The starting design was a 64-residue minibinder with two main helices, modelled against a largely helical face of ATP synthase subunit delta from Bacillales.

Target sequence: MSSGVAKRYARALFEVAKERGLIEQIESELKDIVAAVESNQELGKILTHNQISIESKEQLLKDLFGAHVAAETLNFLSVLIDNGREHELGEIATAYVAMANEARGVADAVVTTAKPLGEEEVNELAAQFGKKVNKTLRVQTVVDPAILGGVVVRIGDRLYDGSIKRKLEQFAHQ

Starting binder: PPRRMSRAAFIEAVNAYVGILLEARSLGFPDGSPEMERAREFAREVFRKIARADREERRRRRRR

Here is the predicted structure of the unmutated complex.
Amino acid sequence: MSSGVAKRYARALFEVAKERGLIEQIESELKDIVAAVESNQELGKILTHNQISIESKEQLLKDLFGAHVAAETLNFLSVLIDNGREHELGEIATAYVAMANEARGVADAVVTTAKPLGEEEVNELAAQFGKKVNKTLRVQTVVDPAILGGVVVRIGDRLYDGSIKRKLEQFAHQ
Amino acid sequence: PPRRMSRAAFIEAVNAYVGILLEARSLGFPDGSPEMERAREFAREVFRKIARADREERRRRRRR
Repeated sequence: MSSGVAKRYARALFEVAKERGLIEQIESELKDIVAAVESNQELGKILTHNQISIESKEQLLKDLFGAHVAAETLNFLSVLIDNGREHELGEIATAYVAMANEARGVADAVVTTAKPLGEEEVNELAAQFGKKVNKTLRVQTVVDPAILGGVVVRIGDRLYDGSIKRKLEQFAHQ
Repeated sequence: PPRRMSRAAFIEAVNAYVGILLEARSLGFPDGSPEMERAREFAREVFRKIARADREERRRRRRR
């Protein structure tokens, strides 16, 4: 779960990336940096250690990442160190990825049905609801016999409930 | 793009760099000492060697 501070930092980096056509490149670079930090506990400790100078941390980042990432990404990491926000790097990367997904016109969707769907049926539903919301959907399916039939599609905060259960409930209240 | 290290090689290079610096610190060399600066230069060279080996391996895969 990302904090409001993490979202603000991610937004700032994303806007620079968008202006310069580097959204996917910087996304990949952030994932690499996070993977390195997560695979090496000692690196994470060094970056967050309050007895290690800002200058030493920034030199470390330059040595490790400077040839691997864009200048925009390296500068961003330096800003995090300067502002004492290096511990939020993981949350910032998560927020950036969400912004990159939105920019690609991709949304996550949960499709609930009473019986399992075949691959072709999932693809058709993804296309149909993708047009409805003007996005490419990454679909996750859930089977819930309690809806009796039909389809329930959740896309972000939007719910499209076409279940038989709902239609019967609506009829019963007439 | 082809010039970037694979993620696996990148993690390996990071781990090697950090390991060298930690060993130098365990020997008691303070930040700013000539010994620590030599350790950093050696760590950078090891990092670069790993990056070079990754690029050559990826190049060989494409030519074959």

None of these binders was made or assayed, and all structures and outcomes are predictions.

The binder's first helix supplied most of the interface. Its Phe10, Ile11, Val14, Tyr17 and Val18 covered a hydrophobic patch formed by target Ala35, Ala36, Leu43, Leu60, Leu64 and Phe65. Around this patch, binder Arg7 formed a salt bridge with target Asp32, while binder Asn15 and Tyr17 hydrogen-bonded to target Asn40 and Asp63, respectively. From the second helix, Arg44 paired with target Asp63 and Phe47 rested against target Leu64.

Each trial made replacements in the reference, the best binder so far, which was initially the starting design. Residues below belong to the binder unless marked as the target's.

## Trial 1

Histidine in place of Arg7, with arginine in place of Phe10, was inferior by the score. No reliable pose emerged. Histidine is short and mostly neutral, so it probably could not keep the salt bridge to target Asp32, while arginine brought charge to a site beside target Ala36 and Phe65.

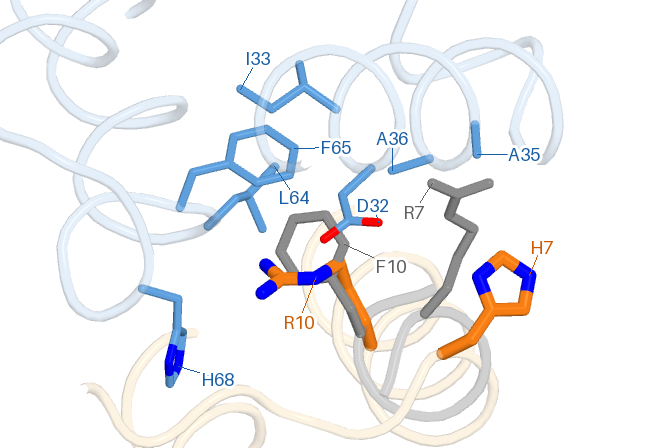
Histidine in place of Arg7 and arginine in place of Phe10 near target Asp32 and Phe65, with old side chains gray, new ones orange and target residues blue. Throughout, dashed lines are the polar contacts of just the one model drawn; the description keeps to bonds found in a majority of the models.

## Trial 2

With glutamine in place of Asn15 and asparagine in place of Val18, the design scored as far inferior. It could not be placed confidently. The longer glutamine may have missed the hydrogen bond to target Asn40, and a polar amide seemed a poor partner for target Leu43.

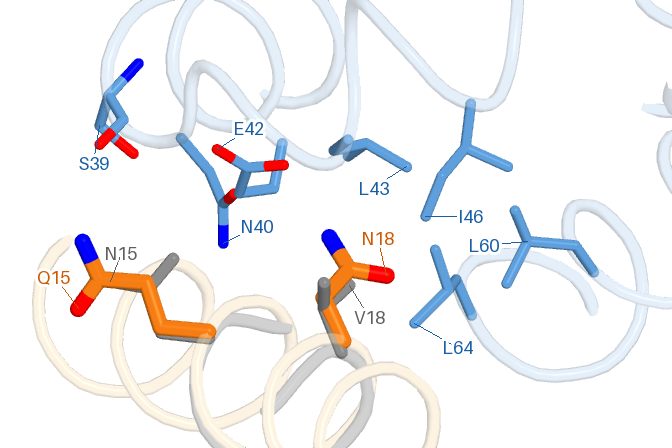
Glutamine in place of Asn15 and asparagine in place of Val18, overlaid on the reference pose near target Asn40 and Leu43.

## Trial 3

Isoleucine in place of Val18 and tyrosine in place of Phe47 proved superior by the score, and both entered the reference. Valine had touched target Asn40 and Leu43; the larger isoleucine met target Leu43 and Ile46. Tyrosine kept the ring against target Leu64 and added a hydrogen bond to that residue's backbone. Either change could have supplied the gain.

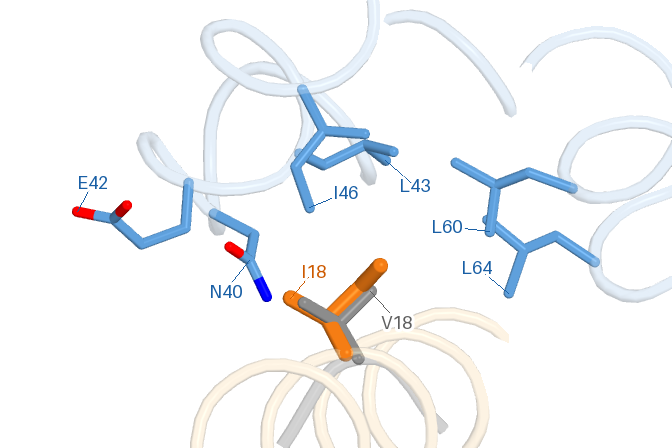
Isoleucine in place of Val18, near target Leu43 and Ile46.

## Trial 4

This trial put valine in place of Ile18, alanine in place of Ser26, arginine in place of Glu45 and phenylalanine in place of Tyr47. By the score, it was inferior. Positions 26 and 45 had no lasting target contact, so the likelier cause was the two reversions, which gave up the contact with target Ile46 and the hydrogen bond to target Leu64.

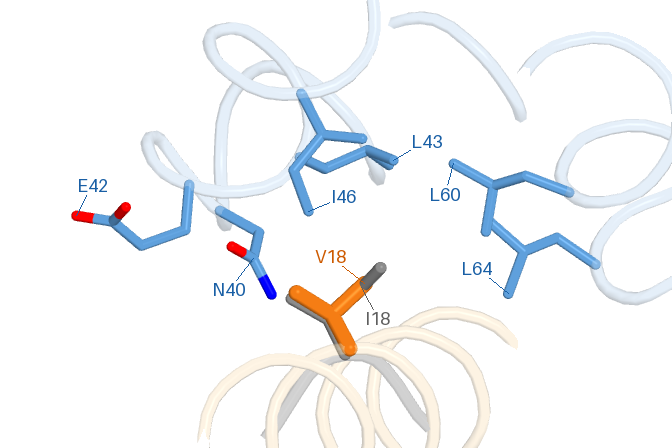
Valine in place of Ile18, near target Asn40, Leu43 and Ile46.

## Trial 5

Serine in place of Met5, together with valine in place of Tyr47, gave an inferior score. Serine hydrogen-bonded to target His68, which methionine had only grazed. Valine, however, lost both the packing and the hydrogen bond at target Leu64, which probably outweighed that addition.

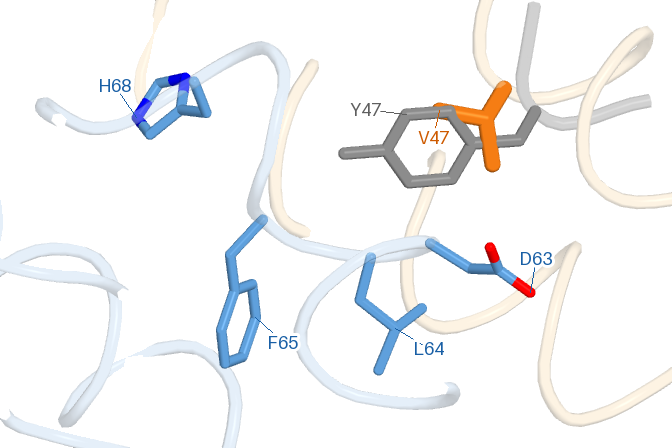
Valine in place of Tyr47, near target Leu64 and His68.

## Trial 6

A variant with lysine in place of Arg4 and proline in place of Arg7 was inferior by the score. Lysine kept the reference's contacts with target Ser28 and His68 and gained a salt bridge to target Asp32. Proline gave up Arg7's own bridge and its packing against target Lys31 and Ala35, and the lysine apparently could not compensate.

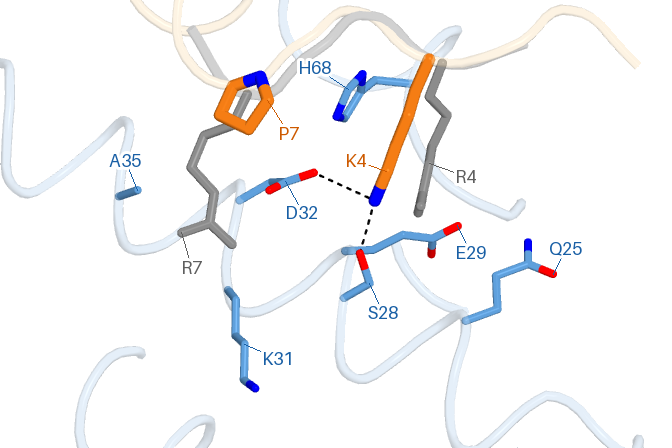
Lysine in place of Arg4 and proline in place of Arg7, near target Ser28, Lys31 and Asp32.

## Trial 7

Phenylalanine in place of Ile18 and tyrosine in place of Arg44 left the design far inferior by the score. Its pose was uncertain. A rigid ring may have been too bulky beside target Leu43, and neutral tyrosine could not reproduce the salt bridge to target Asp63.

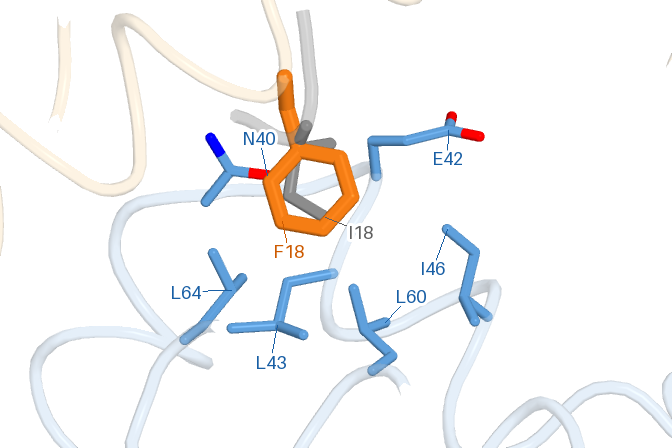
Phenylalanine in place of Ile18, near target Leu43 and Ile46.

## Trial 8

With valine in place of Ile11 and serine in place of Tyr17, the score was far inferior. Valine still covered target Ala35 and Ala36. Serine merely brushed target Leu64, whereas tyrosine had lain across target Leu60, Asp63 and Leu64 and hydrogen-bonded to the aspartate. Losing the tyrosine was the likelier cause, although Arg4 also lost contacts.

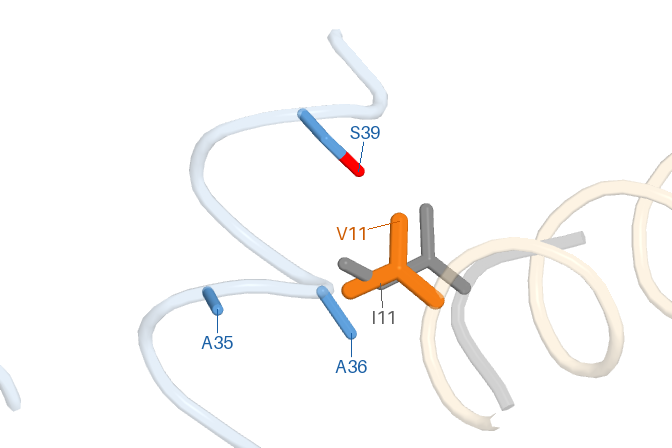
Valine in place of Ile11, near target Ala35, Ala36 and Ser39.

## Trial 9

Leucine in place of Val14, paired with serine in place of Leu21, was far inferior by the score. The prediction settled on no dependable pose. Val14 had sat mid-interface against target Ala36 and Leu64, where leucine may not have fitted. Leu21 had only skimmed target Leu60, but may have supported the binder's own fold.

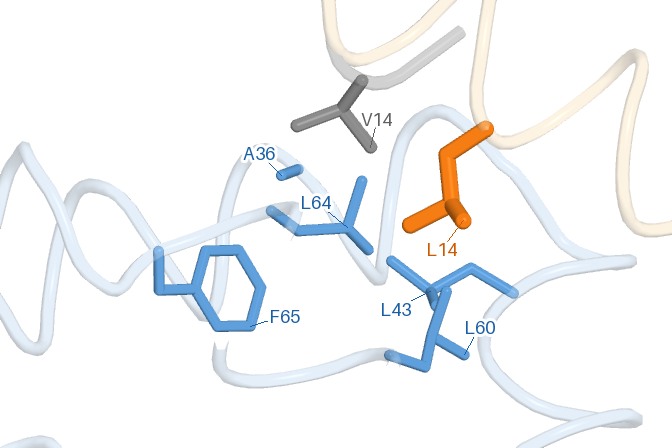
Leucine in place of Val14, overlaid on the reference pose near target Ala36 and Leu64.

## Trial 10

The replacements were threonine in place of Arg4, tyrosine in place of Phe10, tryptophan in place of Val14 and methionine in place of Tyr17. Together they scored as far inferior, with no trustworthy pose. Tryptophan plausibly crowded target Ala36 and Leu64, and methionine lacked the hydroxyl that had bonded to target Asp63, but the four effects could not be separated.

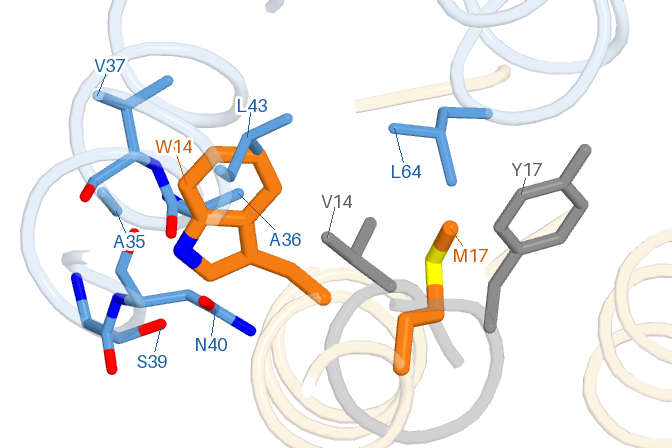
Tryptophan in place of Val14 and methionine in place of Tyr17, overlaid on the reference pose near target Ala36 and Leu64.

## Trial 11

Serine in place of Gly19, histidine in place of Met36, leucine in place of Phe42 and glutamine in place of Glu45 left the score about level, and were not kept. None of these positions steadily touched the target before or after. A new salt bridge between Arg40 and target Asp63 brought no evident net benefit.

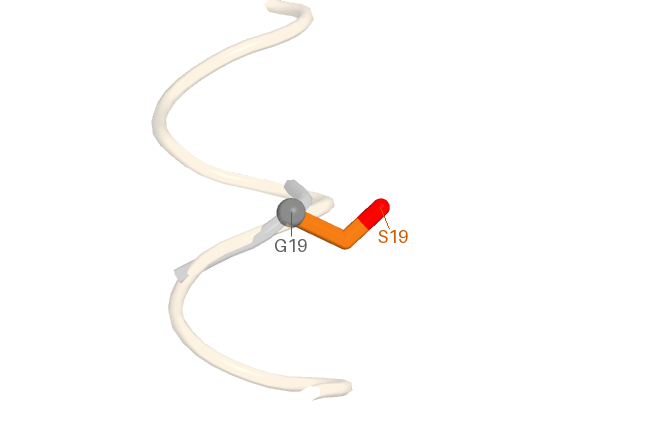
Serine in place of Gly19, with no target residue close enough to draw.

## Trial 12

Lysine in place of Arg25 and phenylalanine in place of Tyr47 made the design inferior by the score. Position 25 lost only a faint contact with target Ile52. Phenylalanine lay against target Leu64 and His68 but could not make the backbone hydrogen bond, again suggesting that the tyrosine hydroxyl mattered.

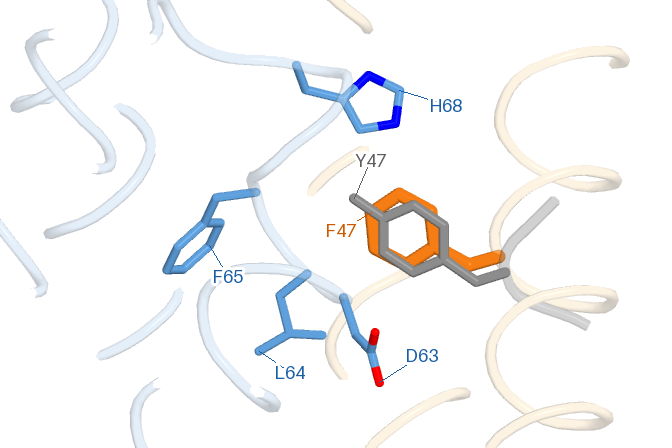
Phenylalanine in place of Tyr47, near target Leu64 and His68.

## Trial 13

With methionine in place of Phe10 and tyrosine in place of Phe29, the design was superior by the score and became the reference. Methionine retained contact with target Asp32 and Phe65 but not target Ala36, and position 29 stayed off the interface.

Contacts also shifted along the binder's N-terminal loop. Arg4 released target Ser28 and His68, Pro2 settled against target His68 and Val69, and Arg3 formed a backbone-to-backbone hydrogen bond with target Ala67. The flexible methionine may have allowed this, though it was not tried alone.

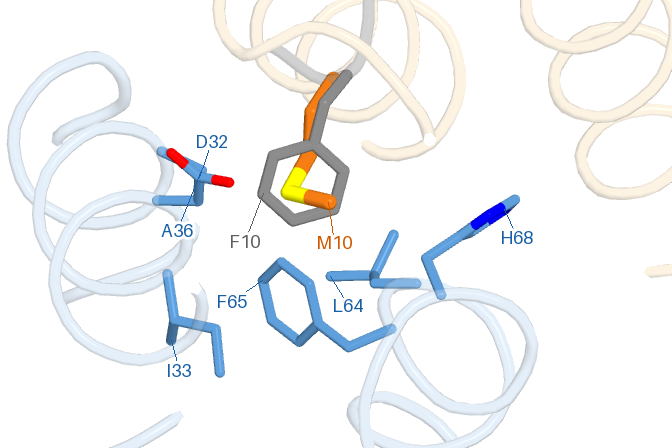
Methionine in place of Phe10, near target Asp32, Ala36 and Phe65.

## Trial 14

Threonine in place of both Ser6 and Val14 was far inferior by the score. Position 6 had no persistent contact either way. Val14 had touched target Leu64 and Phe65, whereas threonine met target Ala36 and Leu64, and the new loop contacts with target Ala67 and Val69 disappeared. Since threonine is about valine's size, burying its hydroxyl was a plausible cost.

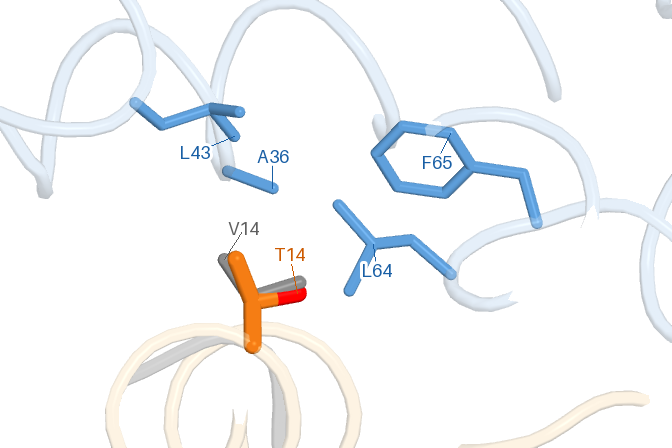
Threonine in place of Val14, near target Ala36, Leu64 and Phe65.

## Trial 15

This trial combined glutamate in place of Arg3, isoleucine in place of Met5, valine in place of Ile11 and arginine in place of Ala53. The result was superior by the score, and all four were carried forward.

Glutamate preserved the backbone hydrogen bonds to target Ala67 and His68 and added packing against the histidine, which Ile5 touched as methionine had. Valine stayed on target Ala35 and Ala36 but lost target Ser39, and position 53 remained off the interface. The added loop packing may have helped, but the contacts singled out no replacement.

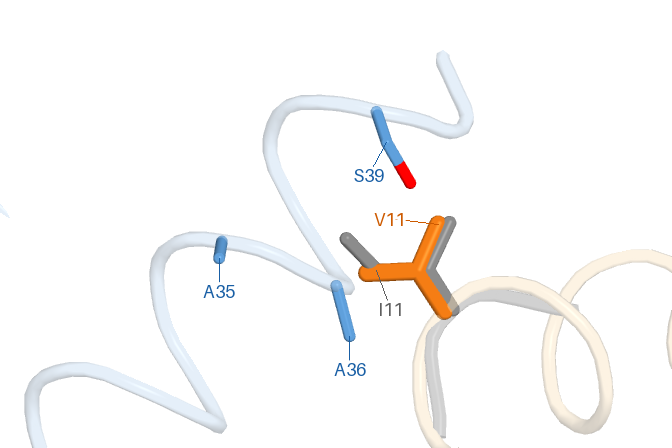
Valine in place of Ile11, beside target Ala35, Ala36 and Ser39.

## Trial 16

Phenylalanine in place of Pro2 and tyrosine in place of Ile5 produced a far inferior score. The binder could not be positioned reliably. Two aromatic rings may have been too large where compact side chains had fitted against target His68 and Val69, and removing proline may have loosened the binder's loop.

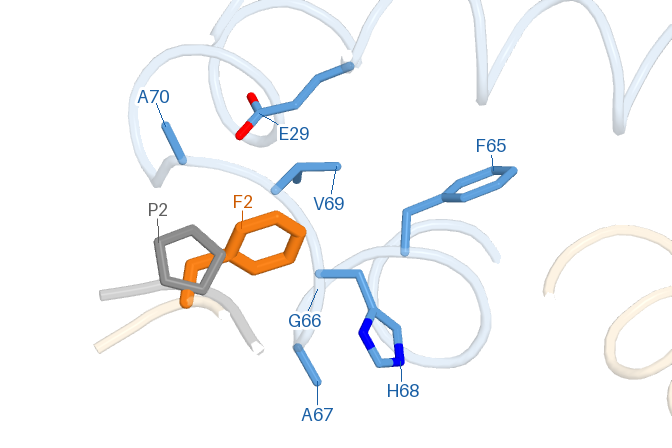
Phenylalanine in place of Pro2, overlaid on the reference pose near target His68 and Val69.

## Trial 17

With asparagine in place of Val14 and methionine in place of Ile18, the variant was far inferior by the score. Its pose was unresolved. Asparagine probably suited the nonpolar surface of target Ala36, Leu64 and Phe65 poorly, and methionine may have fitted target Leu43 less well than a branched side chain.

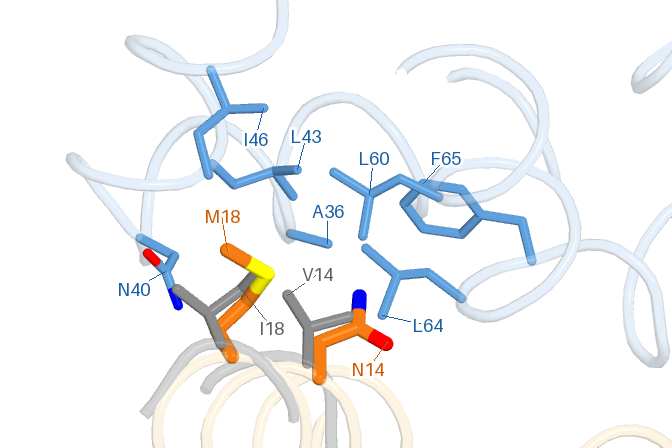
Asparagine in place of Val14 and methionine in place of Ile18, near target Ala36, Leu43 and Leu64.

## Trial 18

Histidine in place of Glu3, along with serine in place of Tyr47, scored as far inferior. Histidine kept the backbone hydrogen bonds but no longer packed against target His68. Serine lost all of tyrosine's contacts with target Leu64 and His68, probably the greater cost given the earlier results at position 47.

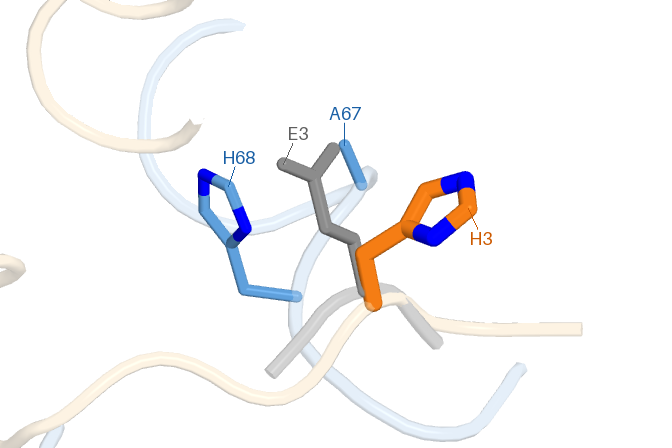
Histidine in place of Glu3, near target Ala67 and His68.

## The final design

The design from trial 15 was the best overall. It was far superior to the start by the score, and its interface was predicted with confidence. It carried Ile18 and Tyr47 from trial 3, Met10 and Tyr29 from trial 13, and Glu3, Ile5, Val11 and Arg53 from trial 15.

Final binder: PPERISRAAMVEAVNAYIGILLEARSLGYPDGSPEMERAREFAREVYRKIARRDREERRRRRRR

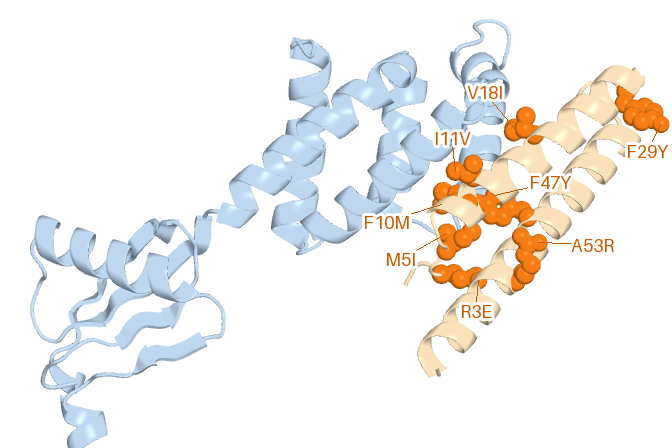
The final complex, with the target pale blue, the binder pale orange and side chains that differ from the start as orange spheres.

## What the target wanted

Because replacements always came in groups, preferences at single positions are inferences. The predictions favored modestly sized nonpolar side chains along the first helix: methionine at 10 against target Phe65, valine or isoleucine at 11 over target Ala35 and Ala36, valine at 14 in the centre, and isoleucine at 18 against target Leu43.

They also favored tyrosines at 17 and 47, each combining ring packing with a hydrogen bond, to target Asp63 and the backbone of target Leu64, respectively. At the rim, the best designs kept Arg7 and Arg44 opposite target Asp32 and Asp63, and Asn15 opposite target Asn40. An N-terminal loop bearing Pro2, Glu3 and Ile5 extended the modelled interface along target Ala67 to Val69.

The predictions disfavored variants with larger or polar side chains at 14, polar or aromatic ones at 18, small ones at 17 or 47, or aromatic rings at 2 and 5 together, as well as those lacking either rim arginine. Changing only positions away from the interface left predicted binding about the same.